The target was an IPT/TIG domain-containing protein from Acidobacteriota.

Target sequence: MRSSLMAALALAVGASSLACAQAPMPRMVAVEPAAGKVGDILTVTGENLEKTHVAELFLTDGKNDLKVPITEQGATTLKFRIPPNAKPGRFALMILTAGKDPKYIEQPVKVTVQSPEAKTEQPKPEQPKAEETKPPAAPTP

Starting antibody Fv, with heavy (HC) and light (LC) chains each numbered sequentially: VH: QVQLVQSGAEVKKPGASVKVSCKAFGYTFTLYKIHWVRQAPGQGLEWVGWILTAFDRTNYAQKFQGRVTMTRDTSISTAYMELSRLRSDDTAVYYCARQKIGEMYLDIWGQGTMVTVSS VL: DIQMTQSPSSVSASVGDRVTIACRASESVDNYLNWYQQRPGKAPQLLIYAASTLHSGVPSRFSGSGSGTDFTLTINSLQPEDFATYYCQQSMSRYLTFGGGTKLEIK

The predicted pose of the binder on its target:
Amino acid sequence: MRSSLMAALALAVGASSLACAQAPMPRMVAVEPAAGKVGDILTVTGENLEKTHVAELFLTDGKNDLKVPITEQGATTLKFRIPPNAKPGRFALMILTAGKDPKYIEQPVKVTVQSPEAKTEQPKPEQPKAEETKPPAAPTP
Amino acid sequence: QVQLVQSGAEVKKPGASVKVSCKAFGYTFTLYKIHWVRQAPGQGLEWVGWILTAFDRTNYAQKFQGRVTMTRDTSISTAYMELSRLRSDDTAVYYCARQKIGEMYLDIWGQGTMVTVSS
Amino acid sequence: DIQMTQSPSSVSASVGDRVTIACRASESVDNYLNWYQQRPGKAPQLLIYAASTLHSGVPSRFSGSGSGTDFTLTINSLQPEDFATYYCQQSMSRYLTFGGGTKLEIK
Repeated sequence: MRSSLMAALALAVGASSLACAQAPMPRMVAVEPAAGKVGDILTVTGENLEKTHVAELFLTDGKNDLKVPITEQGATTLKFRIPPNAKPGRFALMILTAGKDPKYIEQPVKVTVQSPEAKTEQPKPEQPKAEETKPPAAPTP
Repeated sequence: QVQLVQSGAEVKKPGASVKVSCKAFGYTFTLYKIHWVRQAPGQGLEWVGWILTAFDRTNYAQKFQGRVTMTRDTSISTAYMELSRLRSDDTAVYYCARQKIGEMYLDIWGQGTMVTVSS
Repeated sequence: DIQMTQSPSSVSASVGDRVTIACRASESVDNYLNWYQQRPGKAPQLLIYAASTLHSGVPSRFSGSGSGTDFTLTINSLQPEDFATYYCQQSMSRYLTFGGGTKLEIK
């Protein structure tokens, strides 16, 4: 059928699709720093991140869905604060899209929440071995 | 108007299963979790779990792991809770309630469904 | 699980009285503490969230306070319709828990 790659190149599609290529999807590419404590502000880079495309932002680990306060928001950058109920662990970012048909979309960007007693020993950026080799099916938090 | 409407009362024997429904009206169903909370006669409130209606994701209280299954049908804005291997101490009113993701409270509750388990 | 302990388990009071209900968490829940009112035979209704924020439509005679582990619901100038059971509930953990409830009876 029409793959997302094909949709990115093709602008014309069947009938009632009034503007099938009208709204480019928000896409998050990276977060810096990739780790922080409760209260820290982290910066996301990507595309289509402005308020007309991204209404809300969340940290999620599949069991917790934690809304994060967005402190600064533009088309290619967005800043957020780690909320008080975030427990130490690894989270994905998830957005709620803006507009009349809002949807939740998990992004391929991870954030590590550190414990309050941890020293900020600069979380080392993961090696950019592309698809950050996923750990075994039963990894630790 | 925003409301949650639940299925009618159920009477079951021990060992059976029950499935309670919760239909949402007046809001965008997929923006919320649906929680299930039960209350045995004369007792307090006990949280059973939630389902995130936008995805097939659930979170169950440890006491109910392995006996509860929560599902939803987004085409009819309806959530379901199924509890299996019923025993007499599962007799309770079962409530559904909604939580917008990211908000930390249950703002709208269904009317409750009485489930009676008796031999 | 975070245990929530309410006291007293019941209280009798007169119309016009000030009533205070306590809720204690076994570990910090920050301000992720809610209060619900349940009238006899009815579903619970949200009263207060985030420890102290009144839900829409809740009379100002209700107030909540506290953070961390110790929380208080206060009803100033008790009215007949306030006869109900009150529950605190924490949302800090992904496993939600309720207090045991406080039944408020009119003398």

All structures and binding outcomes reported here were predicted computationally, not measured.

## Mutant 1

The variant carrying HC M104R, LC M92W and LC R94D showed improved predicted binding over the starting design. LC Arg94 in CDR-L3 had lain near the like-charged target Lys63. Aspartate still packed there, probably relieved that repulsion, and hydrogen-bonded to target Asn64, although it approached target Asp61. LC Trp92 traded methionine's packing on target Asn85 for packing and a backbone hydrogen bond with target Lys87, while HC position 104 in CDR-H3 remained peripheral.

The pose shifted: HC Arg57 gained a salt bridge to target Glu106, and HC Lys33 lost one to target Asp65. No mutation could be credited alone, and all three were carried forward as the working design.

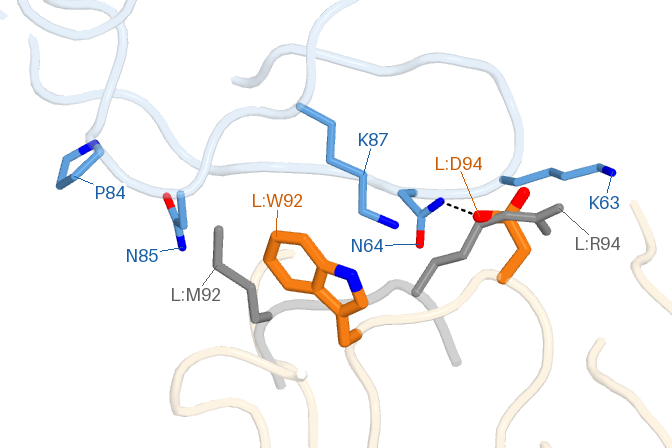
LC R94D and LC M92W, with old side chains in gray, new ones in orange, and target Lys63, Asn64, Pro84, Asn85 and Lys87 in blue. Only one of the repeated predictions is pictured each time, with dashes for its possible hydrogen bonds; the text goes by what most predictions agree on, which may be fewer bonds.

## Mutant 2

Following HC F55G, HC G102S and LC Y32H, the modelled complex was far less stable than that of the working design. HC Phe55 in CDR-H2 had packed against target Met94 and Tyr104, LC Tyr32 in CDR-L1 had hydrogen-bonded to target Asn85, and HC Gly102 in CDR-H3 had grazed target Phe58 and Asp65. No reliable pose emerged, so lost aromatic packing and crowding by serine were only possible causes. The mutations were dropped.

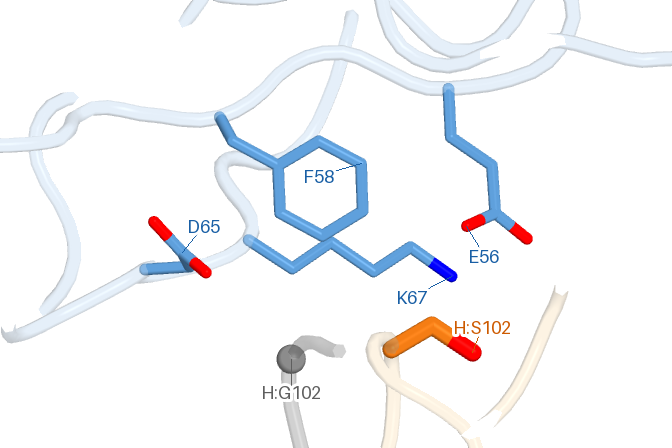
HC G102S beside target Glu56, Phe58, Asp65 and Lys67.

## Mutant 3

Applied to the working design, HC I101P, LC W92D and LC D94S strongly disfavored predicted binding and were rejected. HC Ile101 in CDR-H3 had rested against target Phe58, Asp65 and Tyr104. Proline may have distorted that loop, while the LC mutations may have weakened contacts with target Lys87 and Asn64. The mutant could not be placed with confidence, and these effects could not be separated.

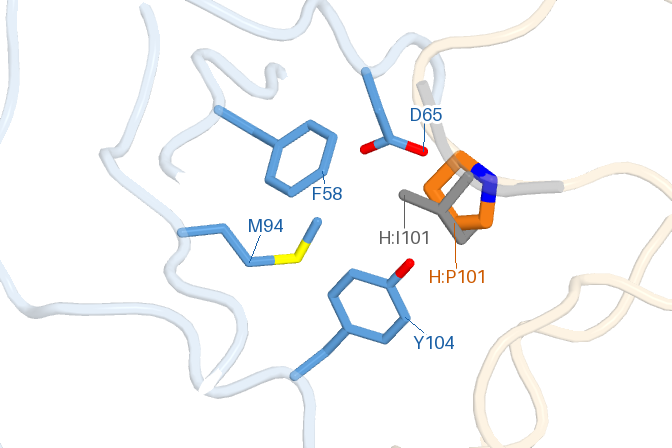
HC I101P with target Phe58, Asp65, Met94 and Tyr104.

## Mutant 4

Introducing HC K33P gave a steep decline in predicted binding. HC Lys33 in CDR-H1 had hydrogen-bonded to the backbone of target Lys63. Proline can donate no such bond and restricts the main chain, either of which could explain why no dependable pose was found. Lysine was retained.

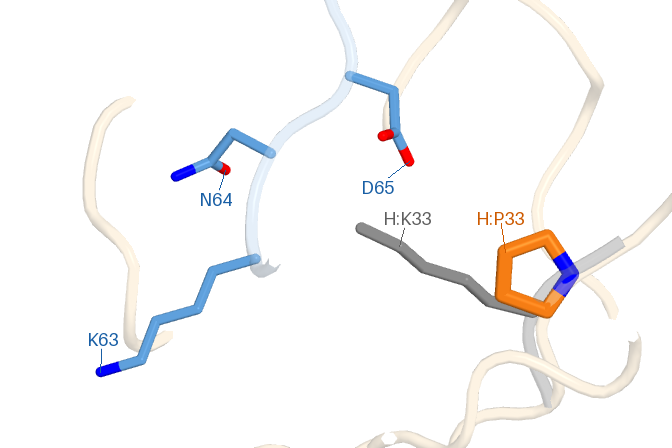
HC K33P, laid onto the working design's pose, near target Lys63, Asn64 and Asp65.

## Mutant 5

With HC K33R, recognition of the target was predicted to continue essentially unaltered. Arginine exchanged the hydrogen bond to the target Lys63 backbone for a salt bridge with target Asp65. One polar contact apparently compensated for the other, suggesting that either long, basic side chain suited this position. The working design was unchanged.

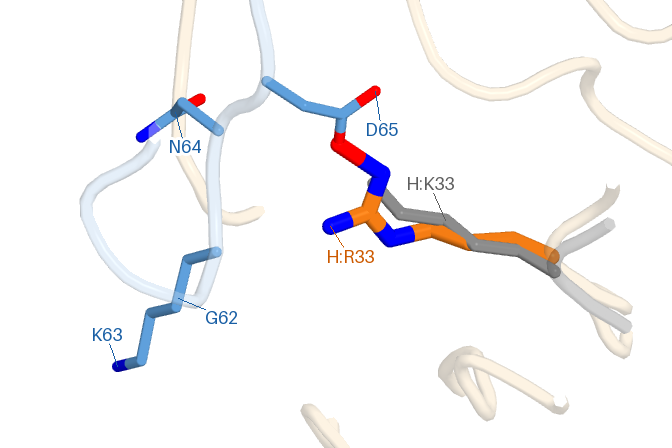
HC K33R beside target Gly62, Lys63, Asn64 and Asp65.

## Mutant 6

The variant combining HC F55Y, LC Y32F and LC D94S was expected to bind more weakly than the working design. HC Tyr55 hydrogen-bonded to the backbone of target Tyr104, Ile105 and Glu106 but lost phenylalanine's packing on target Met94. LC Phe32 and LC Ser94 kept their packing but lost hydrogen bonds to target Asn85 and Asn64, respectively.

In the shifted pose, HC Lys33 and HC Arg104 gained polar contacts with target Asp65. The new bonds apparently did not offset the losses, and the set was discarded.

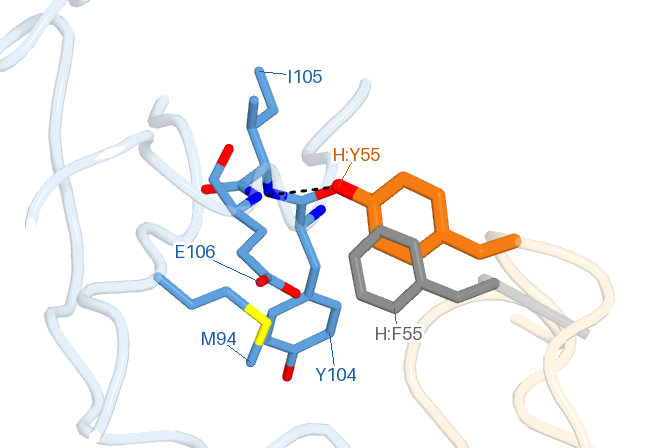
HC F55Y with target Met94, Tyr104, Ile105 and Glu106.

## Mutant 7

The LC W92Y variant showed roughly unchanged predicted binding. Like tryptophan, tyrosine packed against target Lys87 and made a backbone hydrogen bond with it, so the smaller aromatic ring appeared sufficient. The working design kept tryptophan.

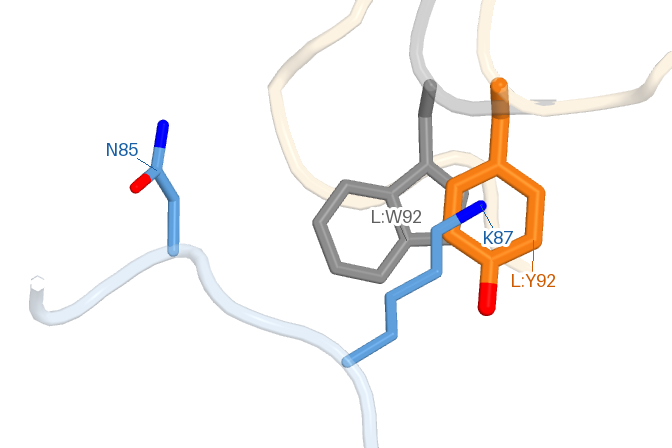
LC W92Y beside target Asn85 and Lys87.

## Mutant 8

Following HC W50Y, the complex was predicted to be much less stable. HC Trp50 in CDR-H2 had lain against target Lys63, and the mutant yielded no trustworthy pose. In these surroundings, the broad indole may have supported the lysine's aliphatic stem better than a phenol could. The mutation was not kept.

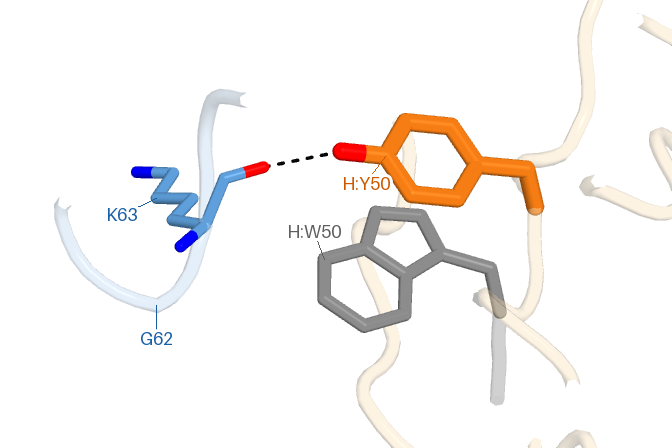
HC W50Y near target Gly62 and Lys63.

## Mutant 9

Applied together to the working design, HC W50Y, HC L52I and HC R104Y were approximately binding-neutral in the prediction. HC Tyr50 only brushed target Lys63 and Asn64, and HC position 52 stayed marginal. HC Tyr104 hydrogen-bonded to target Asn85, whereas arginine had hardly reached the target.

The pose moved, bringing HC Leu31 onto target Leu96 and HC Ala54 onto target Tyr104, and switching HC Arg57 from target Glu106 to Asp65. One or both added mutations thus seemed to compensate for HC W50Y, but none was adopted.

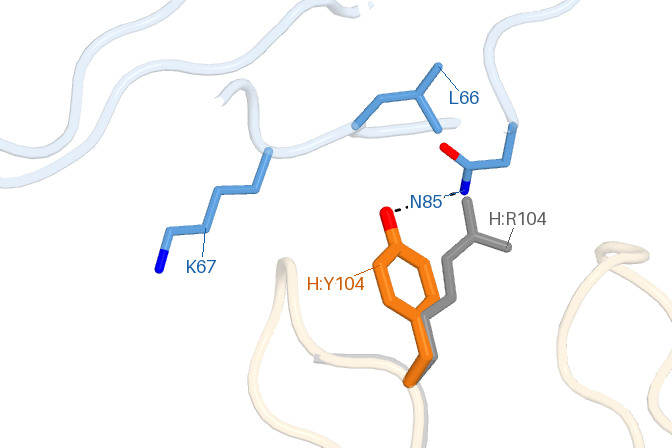
HC R104Y, with the earlier binder laid onto the new pose, near target Leu66, Lys67 and Asn85.

## Mutant 10

Introducing HC L31I produced a large drop in computed binding. HC Leu31 in CDR-H1 had packed against target Tyr104. Isoleucine branches closer to the backbone and may have fitted that ring poorly, although no reliable pose was available to show this. Leucine stayed.

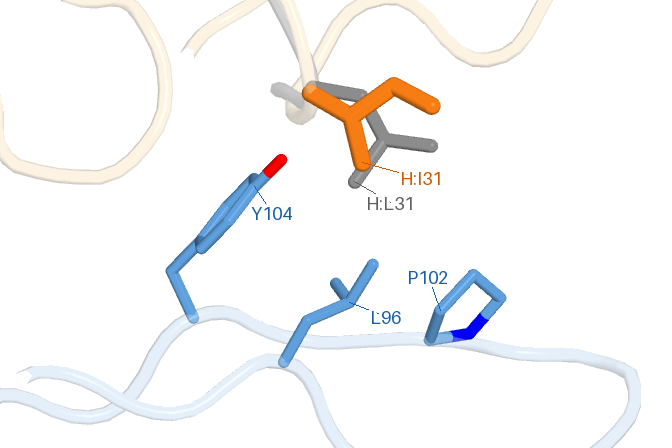
HC L31I with target Leu96, Pro102 and Tyr104.

## Mutant 11

With HC G102Q, recognition of the target was predicted to deteriorate sharply. Glycine had made only glancing contact with target Phe58 and Asp65, and the mutant's placement was uncertain. The position may have lacked room for glutamine or required a backbone conformation suited to glycine, consistent with the serine-containing mutant 2. Glycine was retained.

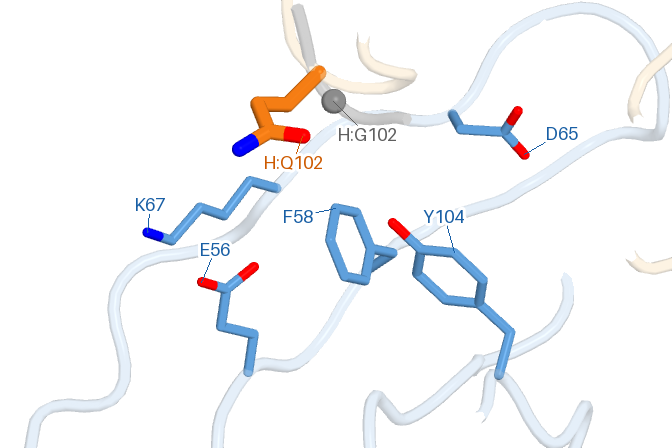
HC G102Q among target Glu56, Phe58, Asp65, Lys67 and Tyr104.

## Mutant 12

The HC I101L variant was expected to bind more strongly than the working design. Leucine contacted the same target residues as isoleucine (Phe58, Asp65 and Tyr104), but the pose shifted. HC Leu31 regained a backbone hydrogen bond to target Tyr104, and HC Arg57 left target Glu106 for Thr60 and Asp65, while HC Lys33 and HC Asn59 lost contacts with target Lys63. Leucine's branching may have let the loops settle better against the aromatic patch. The mutation joined the working design.

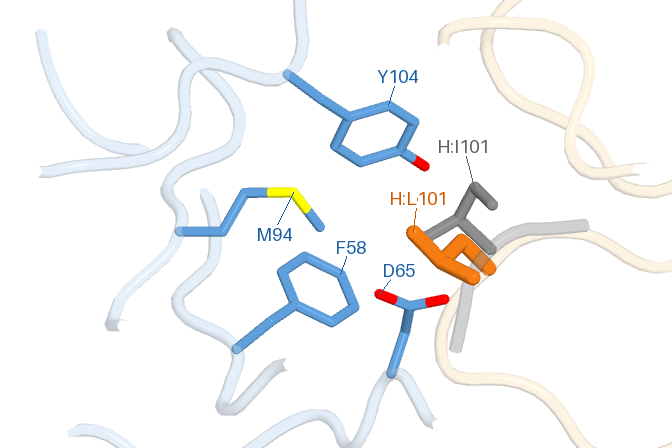
HC I101L with target Phe58, Asp65, Met94 and Tyr104.

## Mutant 13

The HC R104V variant showed about the same predicted binding as the new working design. Arginine had only skimmed target Leu66 and Asn85, and valine made no persistent contact, suggesting that this side chain contributed little. Arginine remained.

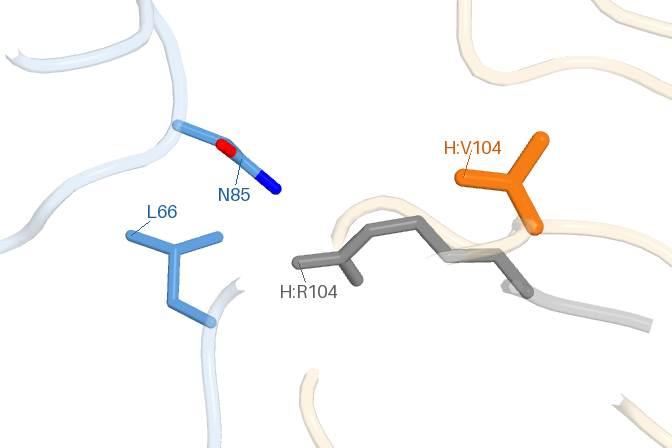
HC R104V near target Leu66 and Asn85.

## Mutant 14

Following LC Y95H, the modelled complex was far more stable, and the mutation was kept. LC Tyr95 in CDR-L3 had scarcely met target Lys63 and histidine made no lasting contact, so direct interactions did not explain the gain. Elsewhere, HC Lys33 gained packing and a salt bridge with target Asp65, while HC Arg57 moved from target Gly62 and Asp65 to Glu106. Histidine may have acted indirectly, allowing each basic residue its own acidic partner.

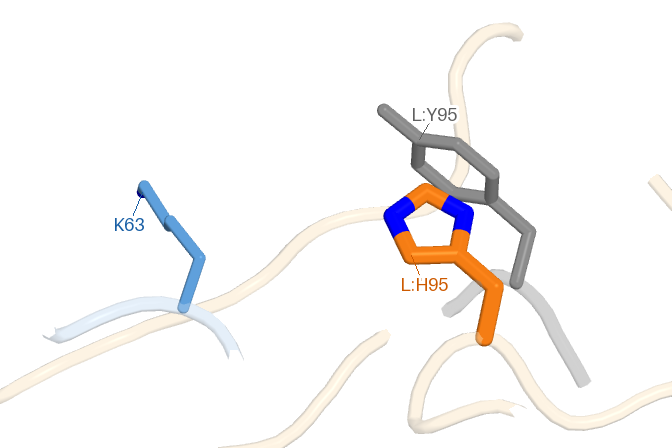
LC Y95H near target Lys63.

## Final design and interface preferences

Mutant 14 was the best design overall, with a confidently modelled interface and far better predicted binding than the start. It carried HC I101L, HC M104R, LC M92W, LC R94D and LC Y95H.

Final sequence: VH: QVQLVQSGAEVKKPGASVKVSCKAFGYTFTLYKIHWVRQAPGQGLEWVGWILTAFDRTNYAQKFQGRVTMTRDTSISTAYMELSRLRSDDTAVYYCARQKLGERYLDIWGQGTMVTVSS VL: DIQMTQSPSSVSASVGDRVTIACRASESVDNYLNWYQQRPGKAPQLLIYAASTLHSGVPSRFSGSGSGTDFTLTINSLQPEDFATYYCQQSWSDHLTFGGGTKLEIK

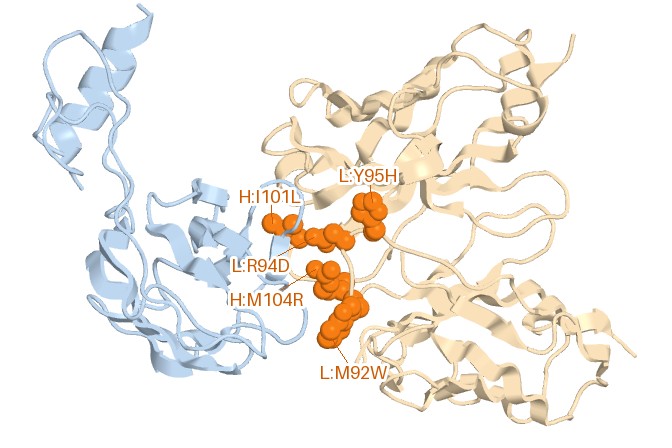
The final complex, with the target in pale blue, the binder in pale orange and side chains that differ from the start as orange spheres.

On the target's strands, the predictions favored hydrophobic side chains of particular shapes: HC Leu31 against target Tyr104, HC Phe55 against target Met94 and Tyr104, and HC Leu101 against target Phe58 and Tyr104. They also favored basic residues at HC 33 and HC 57, paired with target Asp65 and Glu106. The target's Lys63 loop was held by HC Trp50, hydrogen bonds from HC Thr58 and HC Asn59, and LC Asp94, while aromatic residues at LC 32 and LC 92 covered target Asn85. Histidine was preferred to tyrosine at LC 95, and HC 104 was tolerant. The preferences at HC 55, LC 32 and LC 94 rested on combined mutations, and those at HC 57 to 59 on contacts alone.

The predictions argued against isoleucine in place of leucine at HC 31 or HC 101, proline at HC 33, and tyrosine at HC 50 without compensating changes. They also disfavored a bulky side chain at HC 102 and, less certainly, proline at HC 101 or a positive charge at LC 94 beside target Lys63.